Designing a minibinder against a Serratia HNH endonuclease

The chemical problem at this site on the Serratia HNH endonuclease is that greasy and polar groups sit side by side. Tryptophan and isoleucine side chains offer nonpolar surface to bury, but nearby lysines, acidic residues and exposed loop backbone need polar partners if they are to give up their water. Every structure here, and every gain, loss or tie, comes from computation rather than measurement.

Target sequence: MNIPLPSQKYLIERLIYHPSSGEFFWKEIAECSGKDAAWNAKYAGKVAGVVCQRYGYRRMCIDGVHYRANRIAWRISTGDDPGELCIDHIDGDKSNDAIANLRLVTHSENMRNRGSQSNSSSGMKGIYWHKRDKKWIARACVNGKFQCLGRFETAEEAFEAYKKGVSNIHGEFANHGDTK

Starting binder, 94 residues: MPYPSPRALLYNPEYQDFLDIYAEAYDLMRALRQALREGRVSEEDRREVEELIRETYSIIYSWEGPSGWRRYYRRLRPLYRRLKRYYRRYFLGR

This is the structural model for those sequences.
């Protein structure tokens, strides 16, 4: 059972969400009083949310209530509460809440996709293990569409294809998650 | 008329760009505000940086969701370019 999310307006007031990295930071509270000033001094500009060590999902506490960050990302980006639907992590990395890595799925689809959770060790953006095909899949968001960039025998090959595909989309200066 | 579908907005490349620059503009604005507090901004740039921060803050804290997002995008894009220029100058030495 999914708890109702705060409104999009409220989430935008409290958080800065970086769609490309999937990171969240606490916004400074505007026009603050003493209590809000103390909160700003302690939290404003700091990372919002913690990756759960046991399950790998990022969670954040907003006004004493815990939410999965992928659902917060969806609501900030779209305005919609997923409701009874689930938010799947396309690359299998449950801590990667970049909007291009999220998709809306039914509970049944989410249960079938859980097999890829055992392959979350990739840690590489834009790739995931397809258990049935026994291949690594490279995928990127191109002009608002998720495109399959290919299927590969190794994670490294898939990640190279992802980097190449992202560079073509964003030009030669695109930032890659694995660059030093 | 009803809102566009949430999924349709995600596939709009201008909307994606808006979401990115909204988040990045906030970060850049905060960085430059810190540089001002530390006395790192030259006297020649001070007034423009202060106004840039004020304008960016106003947009960032007035946006309430996807309705009307294009108006905010149009206003924020030139500010974002200016924020990046000053950030490069004071944080990257360019």
């Amino acid at each position: 059972m999914n708890i109702p999310l705060p409104s999009q307006k409220y989430l935008i007031e409290r958080l800065i969400y970086h769609p490309s990295s999937g990171e969240f930071f606490w916004k400074e509270i505007a026009e603050c009083s003493g209590k809000d000033a103390a909160w700003n001094a302690k939290y404003a500009g700091k990372v919002a949310g913690v990756v759960c060590q046991r399950y790998g999902y990022r969670r954040m506490c907003i006004d004493g209530v815990h939410y999965r960050a992928n659902r917060i990302a969806w609501r900030i980006s779209t305005g919609d509460d997923p409701g009874e639907l689930c938010i799947d992590h396309i690359d299998g990395d449950k801590s990667n809440d970049a909007i291009a890595n999220l998709r809306l799925v039914t509970h049944s689809e989410n249960m079938r996709n859980r097999g890829s959770q055992s392959n979350s060790s990739s840690g590489m953006k834009g790739i995931y293990w397809h258990k049935r095909d026994k291949k690594w899949i490279a995928r990127a968001c191109v002009n608002g569409k998720f495109q399959c960039l290919g299927r590969f025998e190794t994670a490294e090959e898939a990640f190279e294809a992802y980097k190449k595909g992202v560079s073509n989309i964003h030009g030669e200066f695109a930032n890659h998650g694995d660059t030093k | 008329m009803p809102y566009p579908s949430p999924r349709a907005l995600l596939y709009n490349p201008e909307y994606q760009d808006f979401l990115d620059i909204y988040a990045e503009a906030y970060d850049l604005m905060r960085a430059l505000r810190q540089a001002l507090r530390e006395g790192r901004v030259s006297e020649e740039d001070r007034r423009e940086v202060e106004e840039l921060i004020r304008e960016t803050y106003s947009i960032i804290y007035s946006w309430e969701g996807p309705s009307g997002w294009r108006r905010y995008y149009r206003r924020l894009r030139p500010l974002y370019r200016r924020l990046k220029r000053y950030y490069r100058r004071y944080f990257l030495g360019r």

In the starting model, binder helix 1 lies against target Trp74, Thr78 and Ile99. Helix 2 runs from target Ser77 past His18 and Ile16 to the loop carrying Lys27 and Glu28. Helix 3 meets that same loop, and the binder loop after it reaches target Gln8, Lys9 and Ile12. Each mutant is made from the best design so far, which I call the reference, and is compared with it.

R71Y, in binder helix 4, is a predicted improvement on the starting design. Neither the arginine nor the tyrosine keeps a steady contact with the target, and a hydrogen bond from the backbone of binder Ile60 to target Lys27 disappears, so the contacts don't explain the gain. Tyr71 is carried forward.

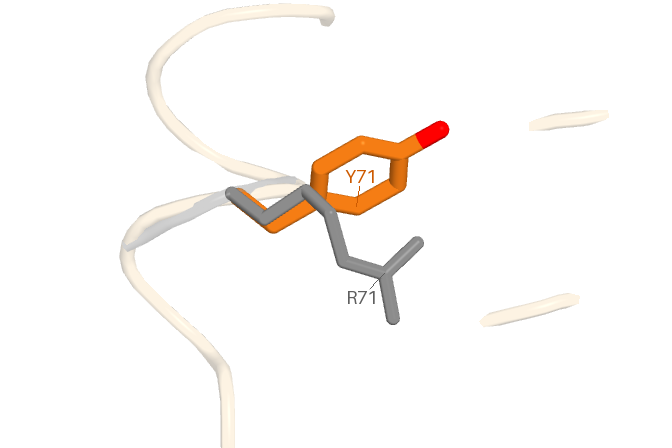
R71Y, with the old side chain gray and the new one orange; target residues are blue in close-ups, but none is near enough to appear here. Only one of the repeated predictions is pictured each time, with dashes for its possible hydrogen bonds; the text follows the consensus of the predictions, so the two can differ.

Under Y61A, in helix 3, the interface is expected to become weaker. Binder Tyr61 rests against target Lys27 and Ala30 and hydrogen-bonds to the backbone of Glu28. Alanine keeps none of this, the pose shifts, and binder Tyr57 comes away from target Ala30. A methyl group is probably too short to reach this loop, and Tyr61 stays.

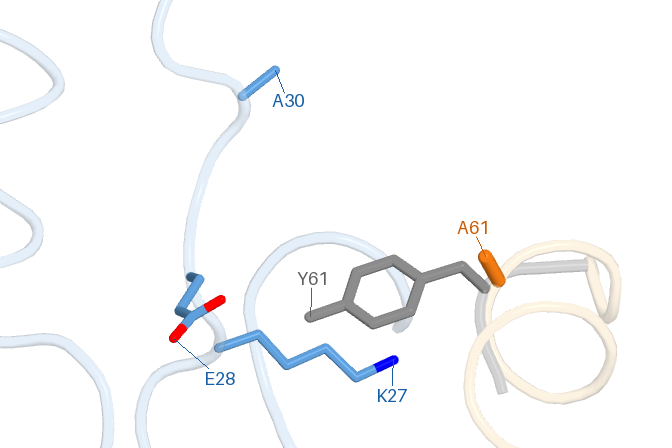
Y61A beside target Lys27, Glu28 and Ala30.

L19Y in helix 2, together with Y80W in helix 4, seems to diminish predicted affinity sharply. Binder Leu19 sits against target Pro19 and Ser77, while binder Tyr80 has no lasting contact. The double mutant cannot be placed on the target with confidence. Crowding by the larger ring at position 19 is plausible, but neither mutation is tested alone, and both are dropped.

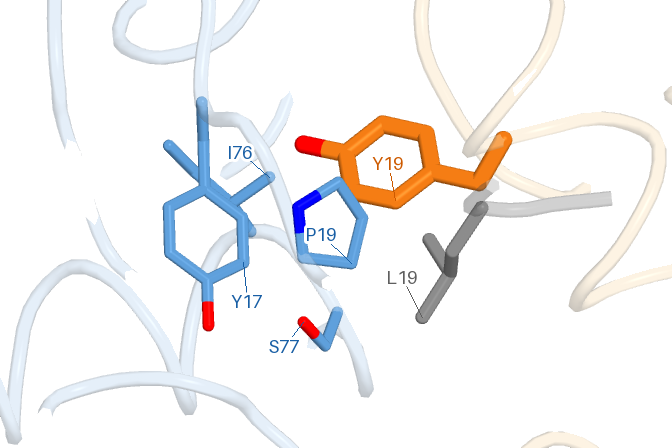
L19Y with target Tyr17, Pro19, Ile76 and Ser77.

Introduced into helix 2, Y22N gives a computed affinity that is severely compromised. Binder Tyr22 hydrogen-bonds to target Lys27, and with asparagine no reliable binding mode emerges. Asparagine can form hydrogen bonds too, so what is missing is probably the reach or bulk of the ring. The reference keeps Tyr22.

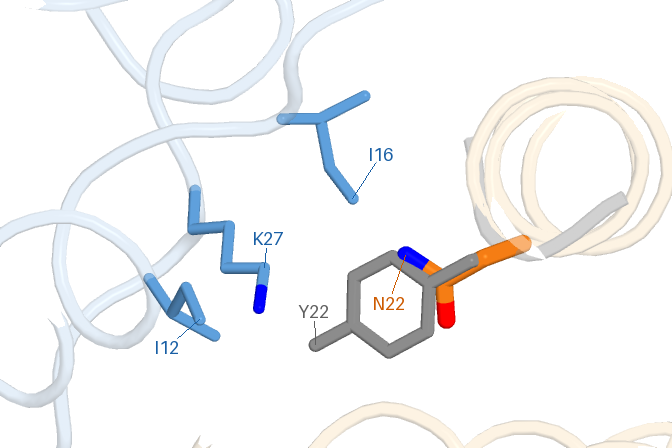
Y22N near target Ile12, Ile16 and Lys27.

The R30K form of the binder is predicted to grip the target less tightly. In the reference, Arg30 on helix 2 forms a salt bridge with target Glu28 and leans on Ala44, whereas lysine only grazes target Gly45. The charge is the same, which suggests that arginine's longer reach and broad guanidinium group are what count. Arg30 is retained.

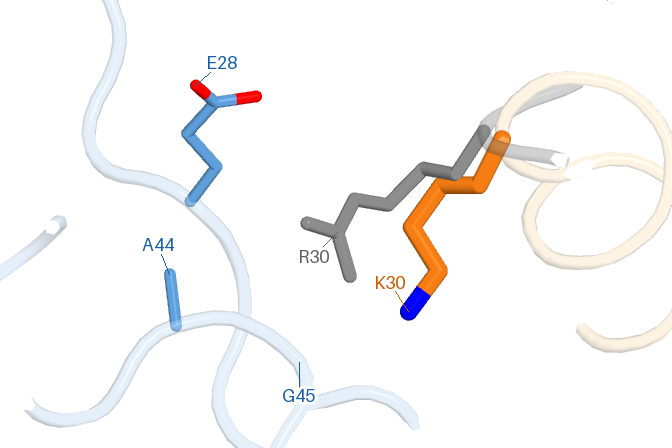
R30K with target Glu28, Ala44 and Gly45.

L10F, in helix 1, is a large predicted regression from the reference. Binder Leu10 nestles among target Trp74, Ser77, Thr78 and Ile99, and the phenylalanine mutant finds no convincing pose. Both side chains are hydrophobic, so I suspect shape: a rigid ring may not fit a space that suits a branched chain. Leu10 stays.

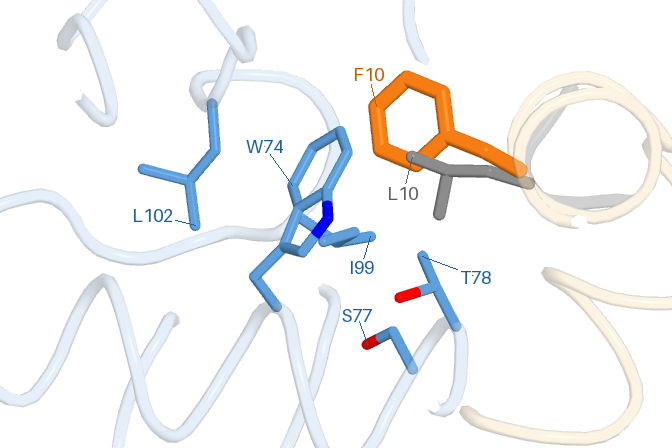
L10F overlaid on the earlier pose, among target Trp74, Ser77, Thr78, Ile99 and Leu102.

With P13M in helix 2 and Y57L in helix 3, the modelled interface becomes much weaker. Binder Pro13 has no persistent target contact, binder Tyr57 lies against target Ala30, and the mutant's placement is too uncertain to read contacts from. Replacing proline could alter the local backbone, and leucine could cover the target loop less well, but the two effects can't be separated. Neither mutation is kept.

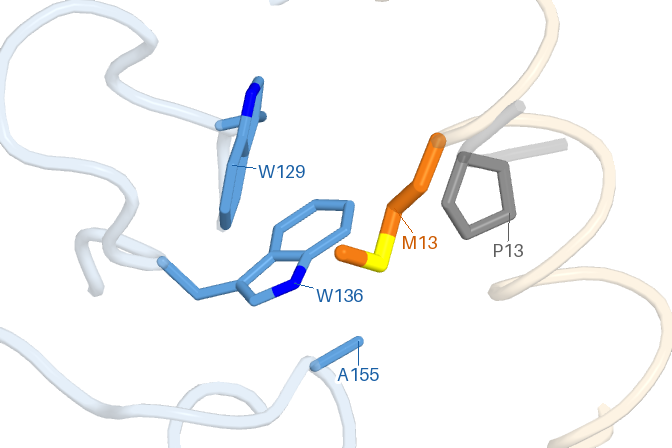
P13M overlaid on the earlier pose, with target Trp129, Trp136 and Ala155.

Y57W in helix 3, paired with E64Q in the following loop, seems to enhance predicted affinity. Binder Trp57 keeps the contact with target Ala30 and extends it to Glu28, as a larger ring might. Binder Gln64 still lies along target Lys9 but gives up the salt bridge that glutamate makes, and the pose shifts. That bridge looks dispensable, although this mutant can't tell us which mutation helps. Both enter the reference.

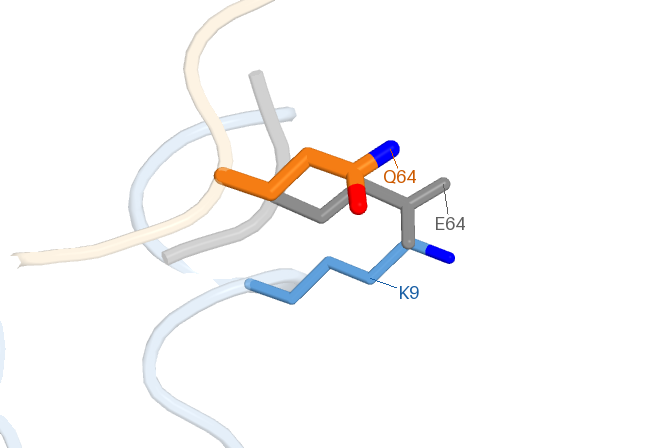
E64Q next to target Lys9.

Placed in the same binder loop, P66E gives a computed affinity that is improved. Binder Pro66 touches target Gln8, while the glutamate has no stable partner on the target. A more flexible loop is one possibility, but the contacts themselves offer no explanation. Glu66 is carried forward.

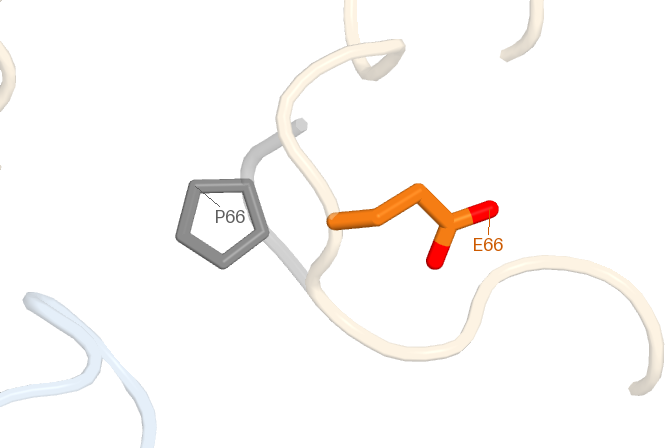
P66E, with the old binder laid onto the new pose and no target residue close enough to show.

The Y61V form is expected to hold the target less tightly. Valine only brushes target Ala30, losing the tyrosine's contact with Lys27 and its hydrogen bond to the Glu28 backbone. Taken with the alanine result, this suggests that a small hydrophobe cannot stand in for a long aromatic side chain with a polar tip. Binder Tyr61 remains.

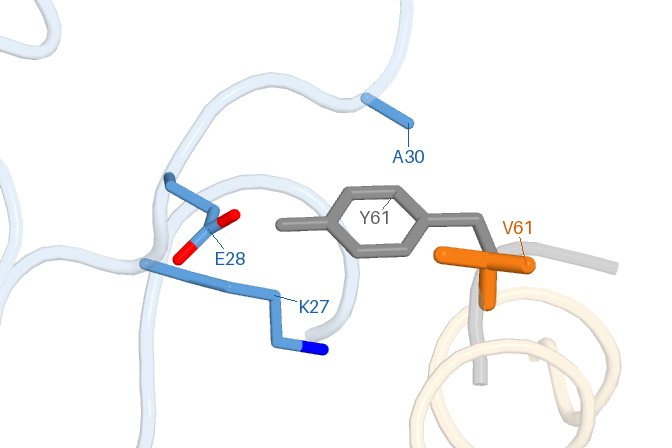
Y61V beside target Lys27, Glu28 and Ala30.

W57Y, a reversion in helix 3, shows essentially no predicted change from the reference. Tryptophan covers target Glu28 and Ala30, whereas tyrosine just skims Ala30. The pose moves, and binder Arg30 loses a hydrogen bond to the backbone of target Ala44. The tie hints that E64Q matters more in the earlier pair, though Glu66 is now present and clouds the comparison. The reference keeps Trp57.

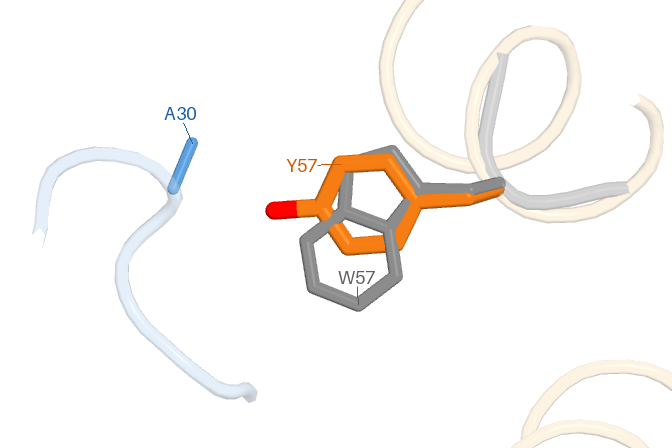
W57Y near target Ala30, with the old binder laid onto the new pose.

Under P6Q, in helix 1, the modelled interface becomes neither clearly stronger nor weaker. Binder Pro6 has no steady contact in the current reference, and glutamine makes only glancing ones with target Thr78, Gly79 and Asp80. Such light contact probably buries too little surface to matter, and Pro6 stays.

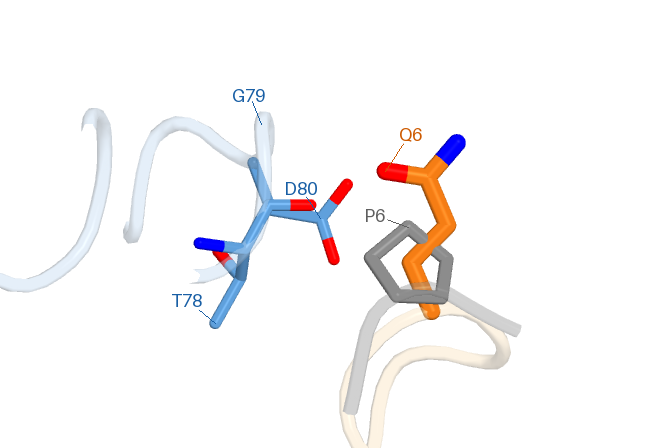
P6Q with target Thr78, Gly79 and Asp80.

R33Y, in helix 2, appears to reduce computed affinity greatly. Binder Arg33 forms a salt bridge with target Glu28, and tyrosine finds nothing to hold in its place. Binder Tyr26 also loses its hydrogen bond to the target Glu28 backbone, and binder Trp57 and Tyr61 both leave target Ala30. The charge pair may therefore help seat this whole target loop. Arg33 is retained.

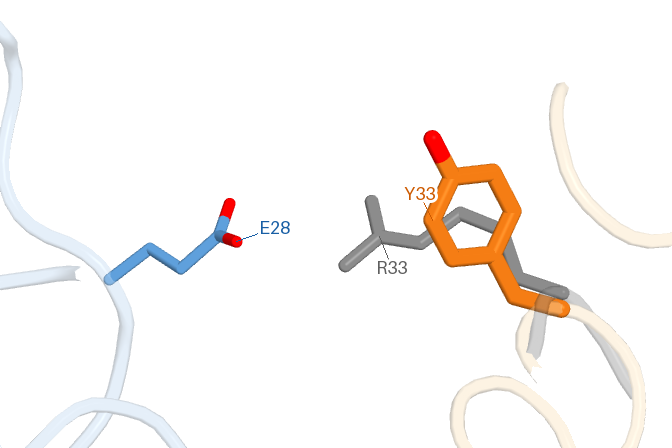
R33Y next to target Glu28.

Introduced into helix 3, I59V gives a predicted affinity that is roughly conserved. Neither side chain engages the target in a lasting way, and both are beta-branched hydrophobes, so a tie is unsurprising. The reference keeps Ile59.

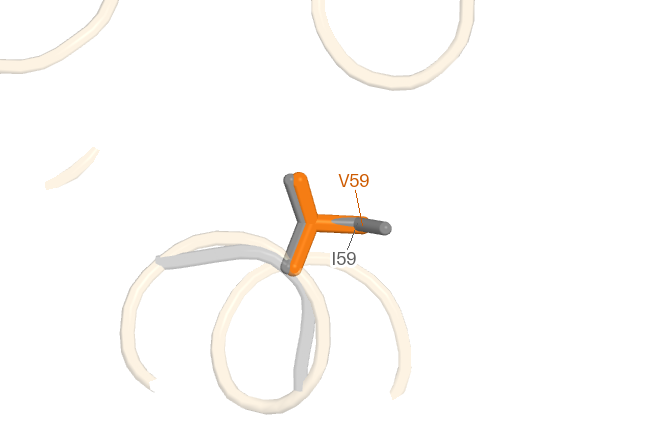
I59V, with the old binder laid onto the new pose and no target residue within drawing range.

The D27T form is predicted to grip the target less tightly. Binder Asp27, on helix 2, hydrogen-bonds to target His18, and threonine loses touch with the target. Elsewhere, binder Asp20 gains contact with target Pro19 and a hydrogen bond to the Ser20 backbone, and binder Tyr22 settles against target Ile16, while binder Leu19 leaves target Ser77. The gains apparently fail to offset the losses, perhaps because a carboxylate suits the histidine better than a short hydroxyl side chain. Asp27 stays.

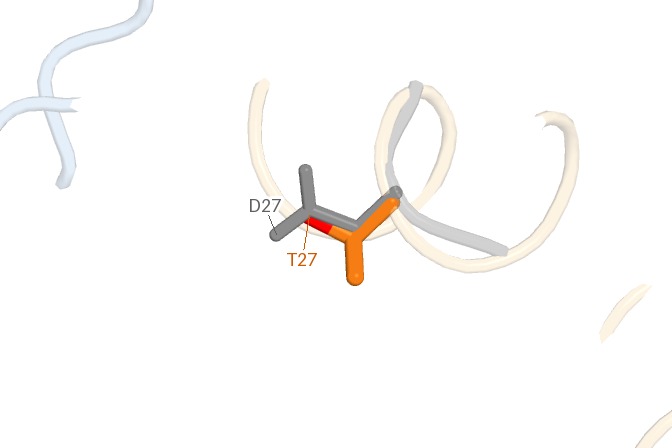
D27T, with the old binder laid onto the new pose and no target residue near enough to be drawn.

The best design overall carries R71Y, Y57W, E64Q and P66E. It is predicted to be far better than the start, and its interface is modelled with confidence.

Final sequence: MPYPSPRALLYNPEYQDFLDIYAEAYDLMRALRQALREGRVSEEDRREVEELIRETWSIIYSWQGESGWRYYYRRLRPLYRRLKRYYRRYFLGR

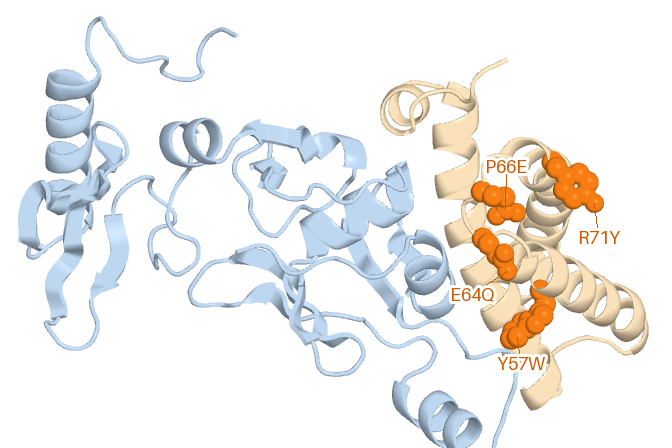
The whole final complex, with the target pale blue, the binder pale orange and the side chains that differ from the start as orange spheres.

For your own designs, the predictions favor a firm hold on the target loop from Lys27 to Ala30. That means arginines at binder positions 30 and 33 to pair with target Glu28, a tyrosine at 22 to reach target Lys27, and a tyrosine at 61 to cover the loop and hydrogen-bond to its backbone. Binder Tyr26 makes a similar backbone bond, though it is never mutated, and position 57 accepts tryptophan or tyrosine. Away from that loop, the models prefer leucine at binder position 10 against target Trp74 and Ile99, and aspartate at 27 facing target His18.

They argue against shortening binder Tyr22 or Tyr61, putting phenylalanine at 10, or using threonine at 27, lysine at 30 or tyrosine at 33. A salt bridge from binder position 64 to target Lys9 appears optional. The single mutations that improve predicted binding, at binder positions 66 and 71, leave side chains with no steady target contact, so the predictions favor preserving the central contacts while exploring the positions outside them.